# Designing a minibinder for a LAGLIDADG homing endonuclease

The target is a LAGLIDADG family homing endonuclease from an Elusimicrobiota bacterium.

Target sequence: MAASSNVKTPQLENSNAATLSQEYVTGICEGLASFTYSRNGNGINLRFSLRLQENDRSLLFSLMRFFGVGNVYHSSPGAGASSDRGGCWYYCVSKVSDIERIIRHFELHPLMGSKARSFDVWRQMFDLKRTPRKADTAALFELAAKLSTLSRRRPATRSRAGQ

Starting binder: QRDFNFMLPDDEDGDDEPDPGKILIRFRLHPDGRIEIVSLTPAFFALSPAERRRYRRDFLRILREIAAEQ

Predicted structure:
Amino acid sequence: MAASSNVKTPQLENSNAATLSQEYVTGICEGLASFTYSRNGNGINLRFSLRLQENDRSLLFSLMRFFGVGNVYHSSPGAGASSDRGGCWYYCVSKVSDIERIIRHFELHPLMGSKARSFDVWRQMFDLKRTPRKADTAALFELAAKLSTLSRRRPATRSRAGQ
Amino acid sequence: QRDFNFMLPDDEDGDDEPDPGKILIRFRLHPDGRIEIVSLTPAFFALSPAERRRYRRDFLRILREIAAEQ
């Protein structure tokens, strides 16, 4: 309890409201979460992540507390006067056993928009990875390509930063 | 206890995922409030002395902010 003062503060006791509801978490994740993967040779590593601005630290910690798994990262502010980027926070879950926790949440409290389709493909990729009988690398990569298409993390055709 | 990773700045391309190669310091916040430096990374040891001073300053700021949150 590093910042814990001399006594449990009334805020700590009264602000157990920092406990997030299931539906609130799904709502946040509809807007902000990424269901992605990375390639490591012939392997696919699944990842669930959120990137939040510096001033959203409390929310990110509440999300980690809600899921009970994962890792937190802080990226320093950009150098140079031309960068107006403040620091940011990442919450990431990638350990296979931890991914089960994420899947269980969204199976019980479903996403509704475009993220629902991404989650479904991502869950299928997880199921394929868990089935040791036949690691069908081609099927896994086919799902990964589909997920990338659904994610649409795209592209400034051209940056105007040189202006 | 909570594990944290302190990193170099992101690329300006707005990637939503942290780059593991940019991690400088892995640290842990214990329930009693103590901060433990779990490891320093190759990227940390590649920093110049001036860079180490800058990022140490940023790191201490982050530790104070985490402590204030608790």
């Amino acid at each position: 309890m590093a910042a814990s003062s001399n006594v449990k503060t009334p805020q700590l006791e009264n602000s157990n409201a920092a406990t997030l509801s299931q539906e609130y978490v799904t709502g946040i994740c509809e807007g902000l979460a990424s269901f992605t993967y990375s390639r490591n040779g012939n392997g696919i590593n699944l990842r669930f992540s959120l990137r939040l601005q510096e001033n959203d630290r409390s929310l990110l910690f509440s999300l980690m507390r809600f899921f009970g798994v994962g890792n937190v990262y802080h990226s320093s502010p950009g150098a140079g006067a031309s960068s107006d980027r403040g620091g940011c926070w990442y919450y990431c879950v990638s350990k296979v056993s931890d991914i089960e926790r994420i899947i269980r949440h969204f199976e019980l409290h479903p996403l509704m928009g475009s993220k629902a389709r991404s989650f479904d493909v991502w869950r299928q990729m997880f199921d394929l990875k868990r089935t040791p009988r036949k690691a069908d690398t081609a099927a896994l990569f086919e799902l990964a390509a589909k997920l990338s298409t659904l994610s649409r993390r795209r592209p400034a055709t051209r940056s105007r930063a040189g202006q | 206890q909570r594990d944290f990773n302190f990193m170099l700045p992101d690329d300006e391309d707005g990637d939503d995922e942290p780059d593991p190669g940019k991690i400088l310091i892995r640290f842990r916040l214990h329930p009693d409030g103590r901060i433990e430096i779990v490891s320093l990374t190759p990227a940390f040891f590649a920093l110049s002395p001036a860079e180490r001073r800058r990022y140490r300053r940023d790191f201490l700021r982050i530790l104070r902010e985490i402590a204030a949150e608790q």

All structures here are predicted, and every verdict on binding is computed from their interfaces rather than measured.

## Phe6 to Gln, Glu69 to Leu

Phe6, in the binder's first strand, grazes target His74 and Ser76. Glu69, in its second helix, forms a salt bridge with target Arg57 and a hydrogen bond with Ser58. The mutant underperforms the starting baseline in silico. It docks differently, with Gln6 disengaged and Leu69 only brushing the target. Losing the salt bridge is a doubtful explanation on its own, since the strand also loses an aromatic ring.

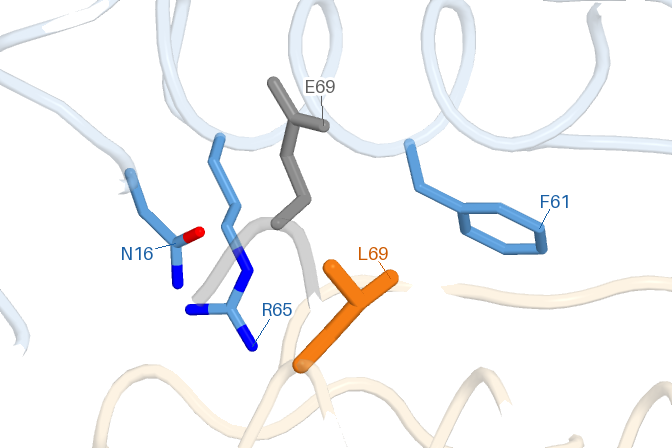
Glu69 to Leu, with the old binder overlaid on the new pose: old side chain gray, new orange, and target Asn16, Phe61 and Arg65 blue. Dashes in these pictures mark polar contacts in a single prediction; the text follows the consensus of the predictions, so the two can differ.

## Met7 to Ala, Glu69 to Pro

Strand residue Met7 rests against target Tyr73 and pairs its backbone with His74 and Ser76, while Glu69 engages target Arg57. These swaps are computed to be strongly unfavorable, and no reliable pose emerges. Alanine probably sacrifices packing, and proline may disturb the helix end.

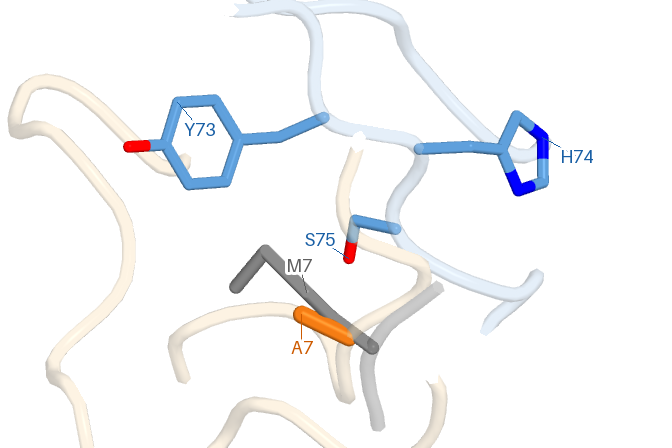
Met7 to Ala, overlaid on the earlier pose, beside target Tyr73, His74 and Ser75.

## Arg2 to Gln, Ala43 to Arg

Arg2 lies against target Met64; Ala43, in the binder's first helix, has no lasting contact. This mutant outperforms the baseline in silico and replaces it. Gln2 still meets target Met64, Arg43 stays off the interface, and binder Glu65 gains a backbone hydrogen bond to target Arg57. The contacts do not reveal which swap helps.

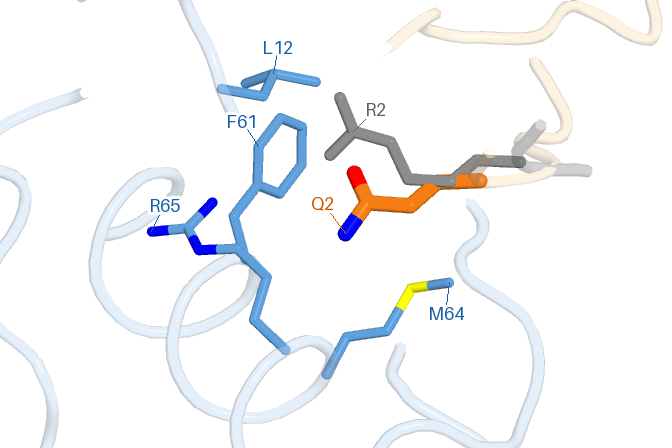
Arg2 to Gln near target Phe61, Met64 and Arg65.

## Phe6 to Gln, Pro9 to Tyr, Gly33 to Ser

Phe6 contacts target His74, loop residue Pro9 fits against target Ser76, Pro77 and Gly78, and Gly33 lies off the interface in the third strand. In silico, the mutant underperforms badly. The binder relocates, bringing Tyr9 to target Arg154 and Ser33 to target Arg65, perhaps because its first strand and adjoining loop no longer fit.

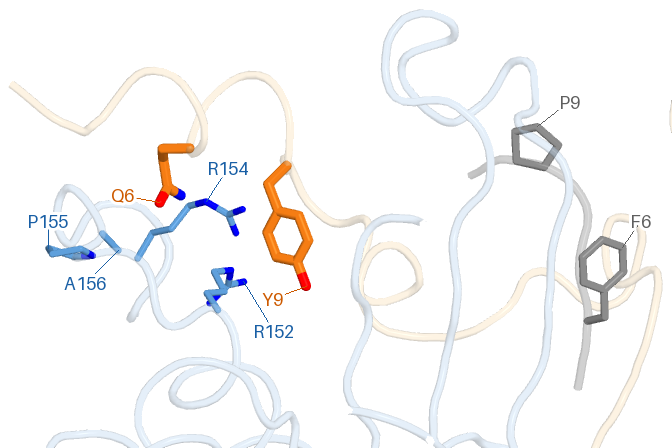
Pro9 to Tyr and Phe6 to Gln, overlaid in the new pose, near target Arg152 and Arg154.

## Asn5 to Leu, Arg26 to Gln, Glu69 to Thr

Asn5 pairs its backbone with target Val72 and His74 and touches Tyr73. Second-strand Arg26 has no steady partner, and Glu69 bridges to target Arg57. The combination is computed to be favorable, and all three swaps enter the baseline.

In a shifted pose, Leu5 keeps the backbone pairing and covers target Asn71 as well as Tyr73, while binder Phe6 and Ile66 gain packing against target Trp89. Thr69 gives up the salt bridge, which is therefore dispensable here. Better nonpolar packing plausibly explains the gain, though no single swap can be credited.

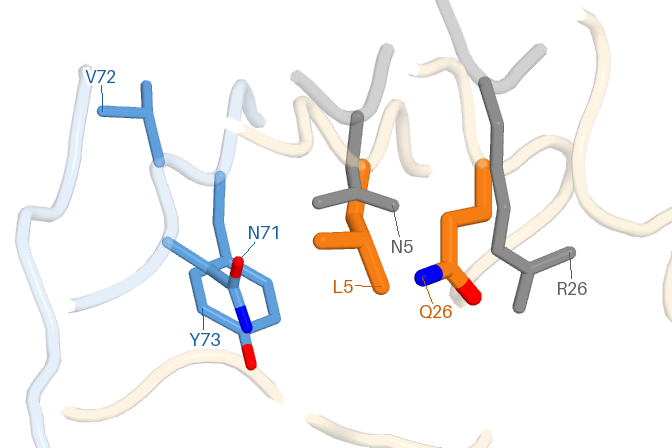
Asn5 to Leu and Arg26 to Gln, with target Asn71, Val72 and Tyr73.

## Pro9 to Tyr, Asp16 to Trp

Pro9 sits against the target loop from Ser76 to Gly78, and loop residue Asp16 pairs with target Arg153. The mutant underperforms by a wide computed margin. Trp16 reaches target Arg51, and Tyr9 now bonds to the backbone of target His74 and Ser76, the baseline partners of Met7. This suggests that the strand slips out of register.

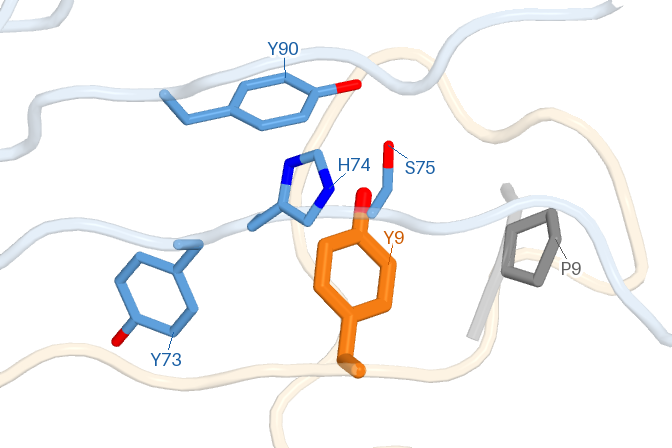
Pro9 to Tyr, overlaid in the new pose, beside target Tyr73, His74 and Ser75.

## Phe6 to Asp, Asp10 to Lys

Phe6 leans on target His74 and Trp89, while loop residue Asp10 hydrogen-bonds to target Ser75 and Tyr90. Computation finds the pair highly unfavorable. The binder docks differently, with neither new residue engaged. Aspartate probably suits the aromatic patch poorly, and lysine's side chain cannot accept hydrogen bonds.

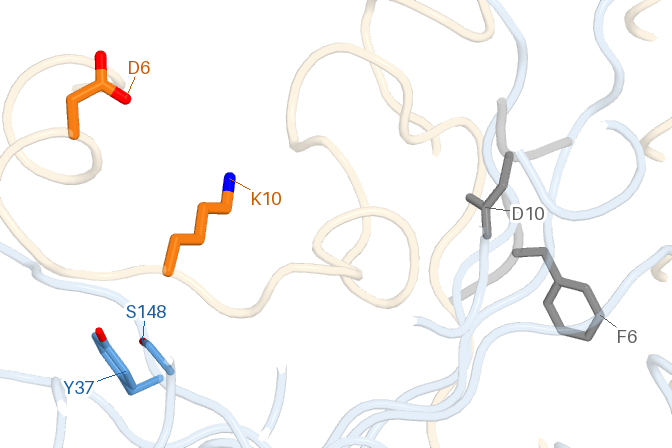
Asp10 to Lys and Phe6 to Asp, overlaid in the new pose, with target Tyr37 and Ser148.

## Phe4 to His, Leu5 to Tyr, Pro18 to Trp

Phe4 covers target Phe61, Met64 and Val72; Leu5 meets target Asn71 and Tyr73; loop residue Pro18 nestles against target Tyr73, Tyr90 and Cys92. The mutant greatly underperforms in silico and cannot be placed reliably. Added polarity at position 4 or bulk at the others could be responsible.

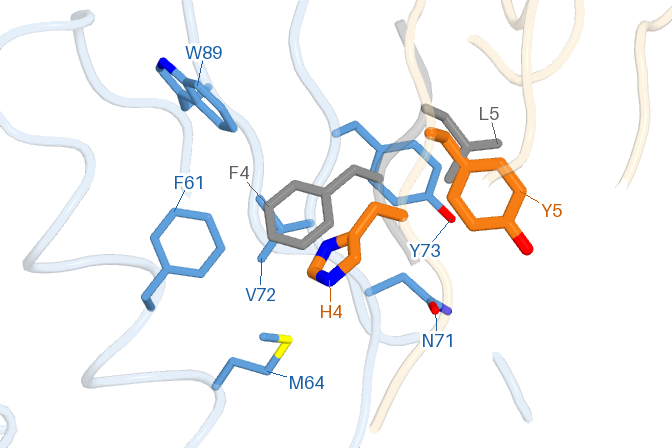
Leu5 to Tyr and Phe4 to His among target Phe61, Met64, Val72 and Tyr73.

## Leu8 to Met, Ile66 to Met

Leu8 bonds through its backbone to target Ser75, and helical Ile66 contacts target Phe61 and Trp89. The computed effect is strongly unfavorable. Met8 only skims the target, Met66 trades target Phe61 for Arg57, and binder Phe6 leaves target Trp89. Flexible methionine may hold the fit less well than branched side chains.

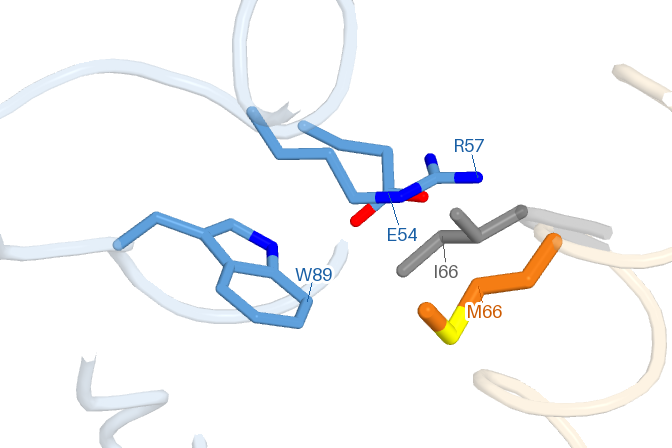
Ile66 to Met, overlaid in the new pose, near target Glu54, Arg57 and Trp89.

## Pro18 to Tyr, Ile62 to Leu

Pro18 occupies the patch around target Tyr90, and helical Ile62 touches target Trp89. This mutant falls far short of the baseline in silico. With no trustworthy pose, a loosened loop or altered helix packing is only a guess.

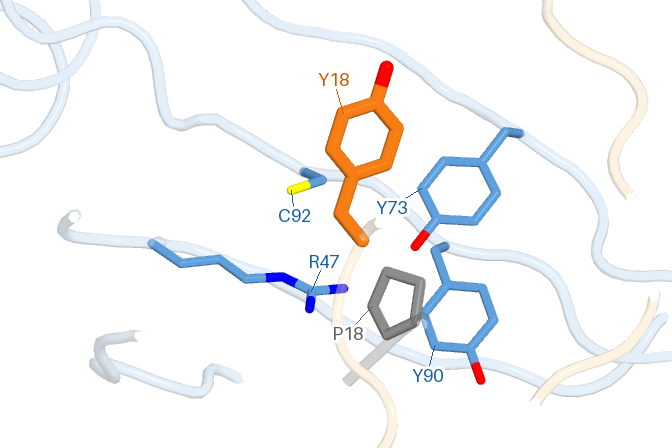
Pro18 to Tyr beside target Arg47, Tyr73, Tyr90 and Cys92.

## Gln2 to Arg, Phe4 to Tyr, Leu5 to Asn

Gln2 touches target Met64, Phe4 covers the adjoining nonpolar patch, and Leu5 spans target Asn71 and Tyr73. Together the swaps are computed to be very unfavorable. Arg2 adds a hydrogen bond to target Gly68 and Tyr4 keeps phenylalanine's partners, but Asn5 loses target Asn71 and Phe6 loses target Trp89. A more polar strand may pack less well.

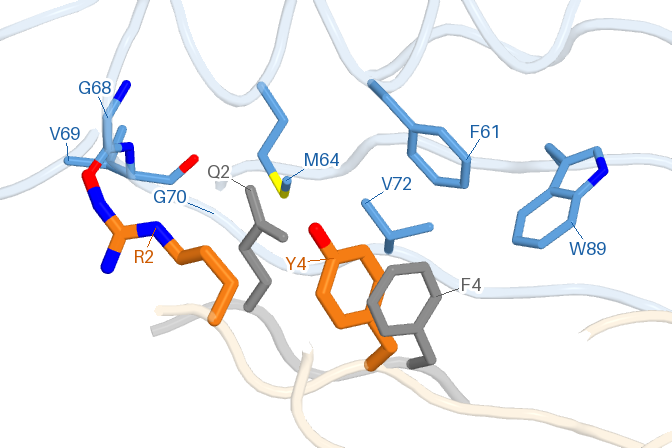
Gln2 to Arg and Phe4 to Tyr near target Phe61, Met64, Gly68 and Val72.

## Asp3 to Lys, Met7 to Val

Asp3 pairs its backbone with target Val72, as Met7 does with target His74 and Ser76. The mutant underperforms severely in silico. Both new residues make only glancing contact, so weakened strand pairing is a likely cause.

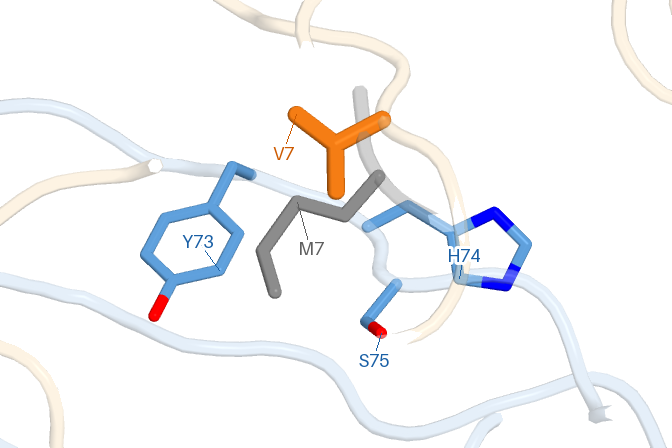
Met7 to Val beside target Tyr73, His74 and Ser75.

## Asp3 to Gly, Leu5 to Ile, Met7 to Phe

All three old residues hydrogen-bond to the target backbone between Val72 and Ser76. Their replacement is predicted to be highly unfavorable. Ile5 moves to target Phe61, Phe7 retains only packing against target His74, and Phe4 takes over the bond to target Val72 from position 3. The strand appears to slide.

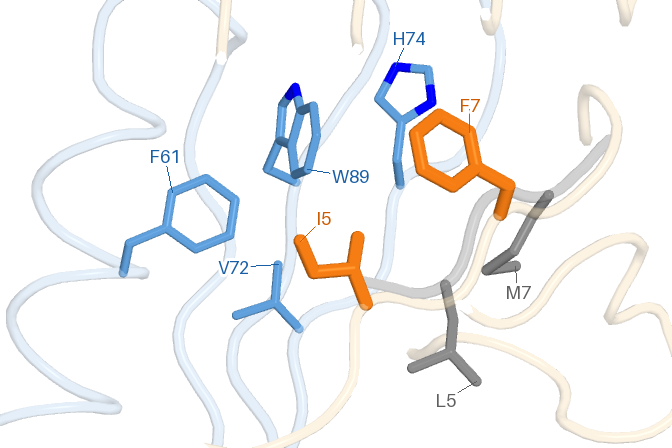
Met7 to Phe and Leu5 to Ile, overlaid in the new pose, with target Phe61, Val72 and His74.

## Gln2 to Arg, Leu5 to Asn, Met7 to Phe

Gln2 meets target Met64, while Leu5 and Met7 both contact target Tyr73. In silico, this mutant heavily underperforms. Its placement is uncertain, leaving no contacts to explain the result.

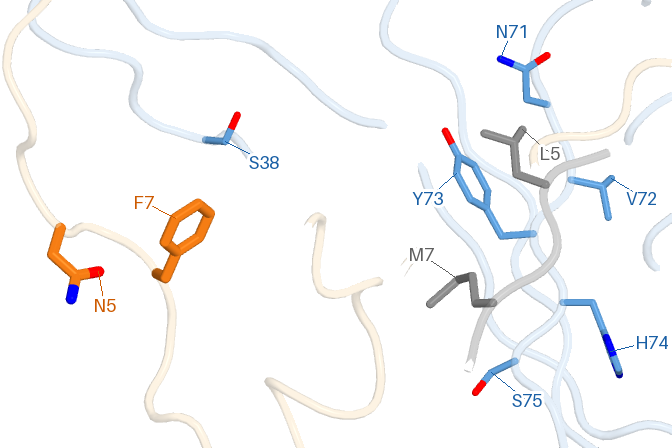
Met7 to Phe and Leu5 to Asn, overlaid on the earlier pose, along target Asn71 to Ser75.

## Phe6 to Asn, Pro18 to Leu, Ile23 to Phe

Phe6 lies on target His74 and Trp89; loop residues Pro18 and Ile23 share target Tyr73. The swaps prove strongly unfavorable in computation and yield no dependable pose. Lost aromatic packing or crowding in the loop may contribute.

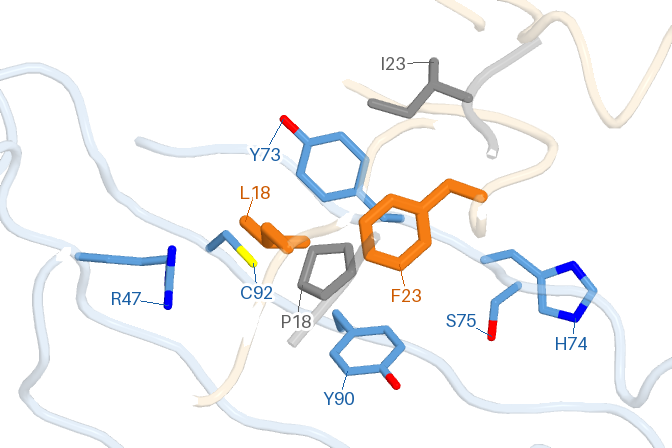
Pro18 to Leu and Ile23 to Phe around target Tyr73, Tyr90 and Cys92.

## Pro18 to Phe, Glu65 to Lys

Pro18 contacts target Tyr73, Tyr90 and Cys92, and helical Glu65 forms a salt bridge with target Arg57. The baseline far outperforms this mutant in silico. Phe18 keeps those partners and adds target Arg47, but Lys65 disengages and the pose shifts. Charge reversal beside target Arg57 is a plausible cost, as is losing proline's rigidity.

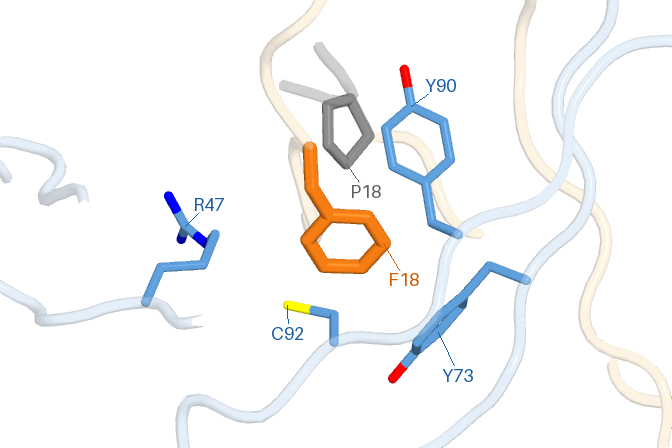
Pro18 to Phe against target Arg47, Tyr73, Tyr90 and Cys92.

## Phe4 to Tyr, Met7 to Glu, Pro9 to Leu

Phe4 rests by target Phe61, Met7 by target Tyr73, and Pro9 by target Pro77. This set is computed to be very unfavorable. The binder adopts another pose in which none of the new residues holds a contact, probably because several anchors change at once.

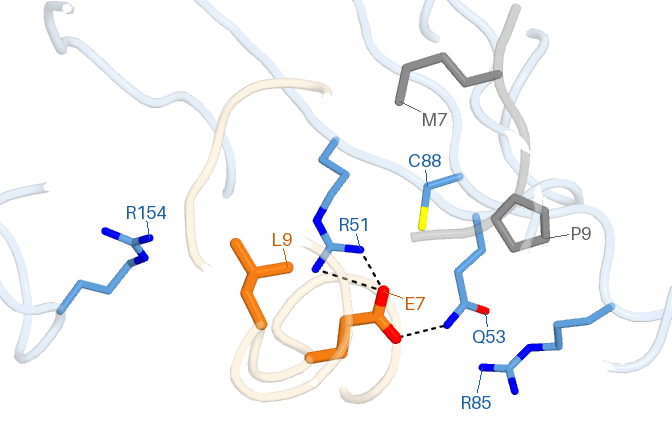
Met7 to Glu and Pro9 to Leu, overlaid in the new pose, with target Arg51, Gln53 and Arg85.

## The resulting design

The best design carries Arg2 to Gln, Asn5 to Leu, Arg26 to Gln, Ala43 to Arg and Glu69 to Thr. It far outperforms the start in silico, and its interface is confidently predicted.

Final binder: QQDFLFMLPDDEDGDDEPDPGKILIQFRLHPDGRIEIVSLTPRFFALSPAERRRYRRDFLRILREIAATQ

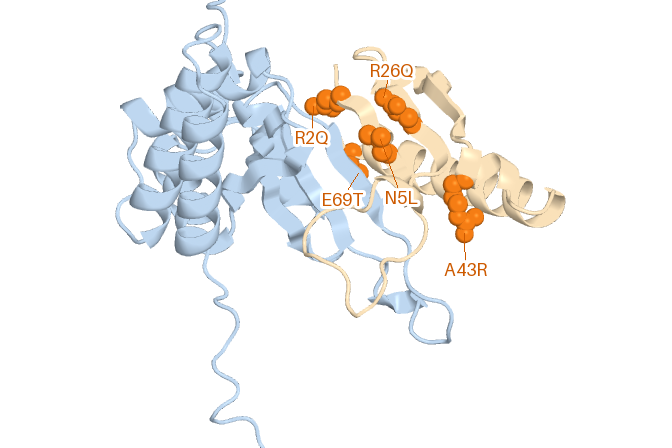
The final complex, with target pale blue, binder pale orange and side chains that differ from the start as orange spheres.

## What this target wants

The predictions favor a binder strand whose positions 3, 5 and 7 pair with the backbone of target Val72, His74 and Ser76. Nonpolar side chains appear to secure it: Phe4 on target Phe61, Met64 and Val72, Leu5 and Met7 on target Tyr73, and Phe6 on target His74 and Trp89. The binder's helix adds branched Ile62 and Ile66 against that same tryptophan.

Around this core, the favored design keeps compact prolines at 9 and 18 and a hydrogen-bonding Asp10. Acidic residues at 16, 17 and 65 face target Arg153, Arg47 and Arg57, respectively, while position 69 needs no salt bridge.

The predictions disfavor mutants with more polar residues at 4 or 6, replacements for Met7, larger residues in place of either proline, or lysine at 10 or 65. Even conservative swaps involving the helix isoleucines fare poorly. Each of these warnings rests on combined swaps, so the cost of any one remains an inference.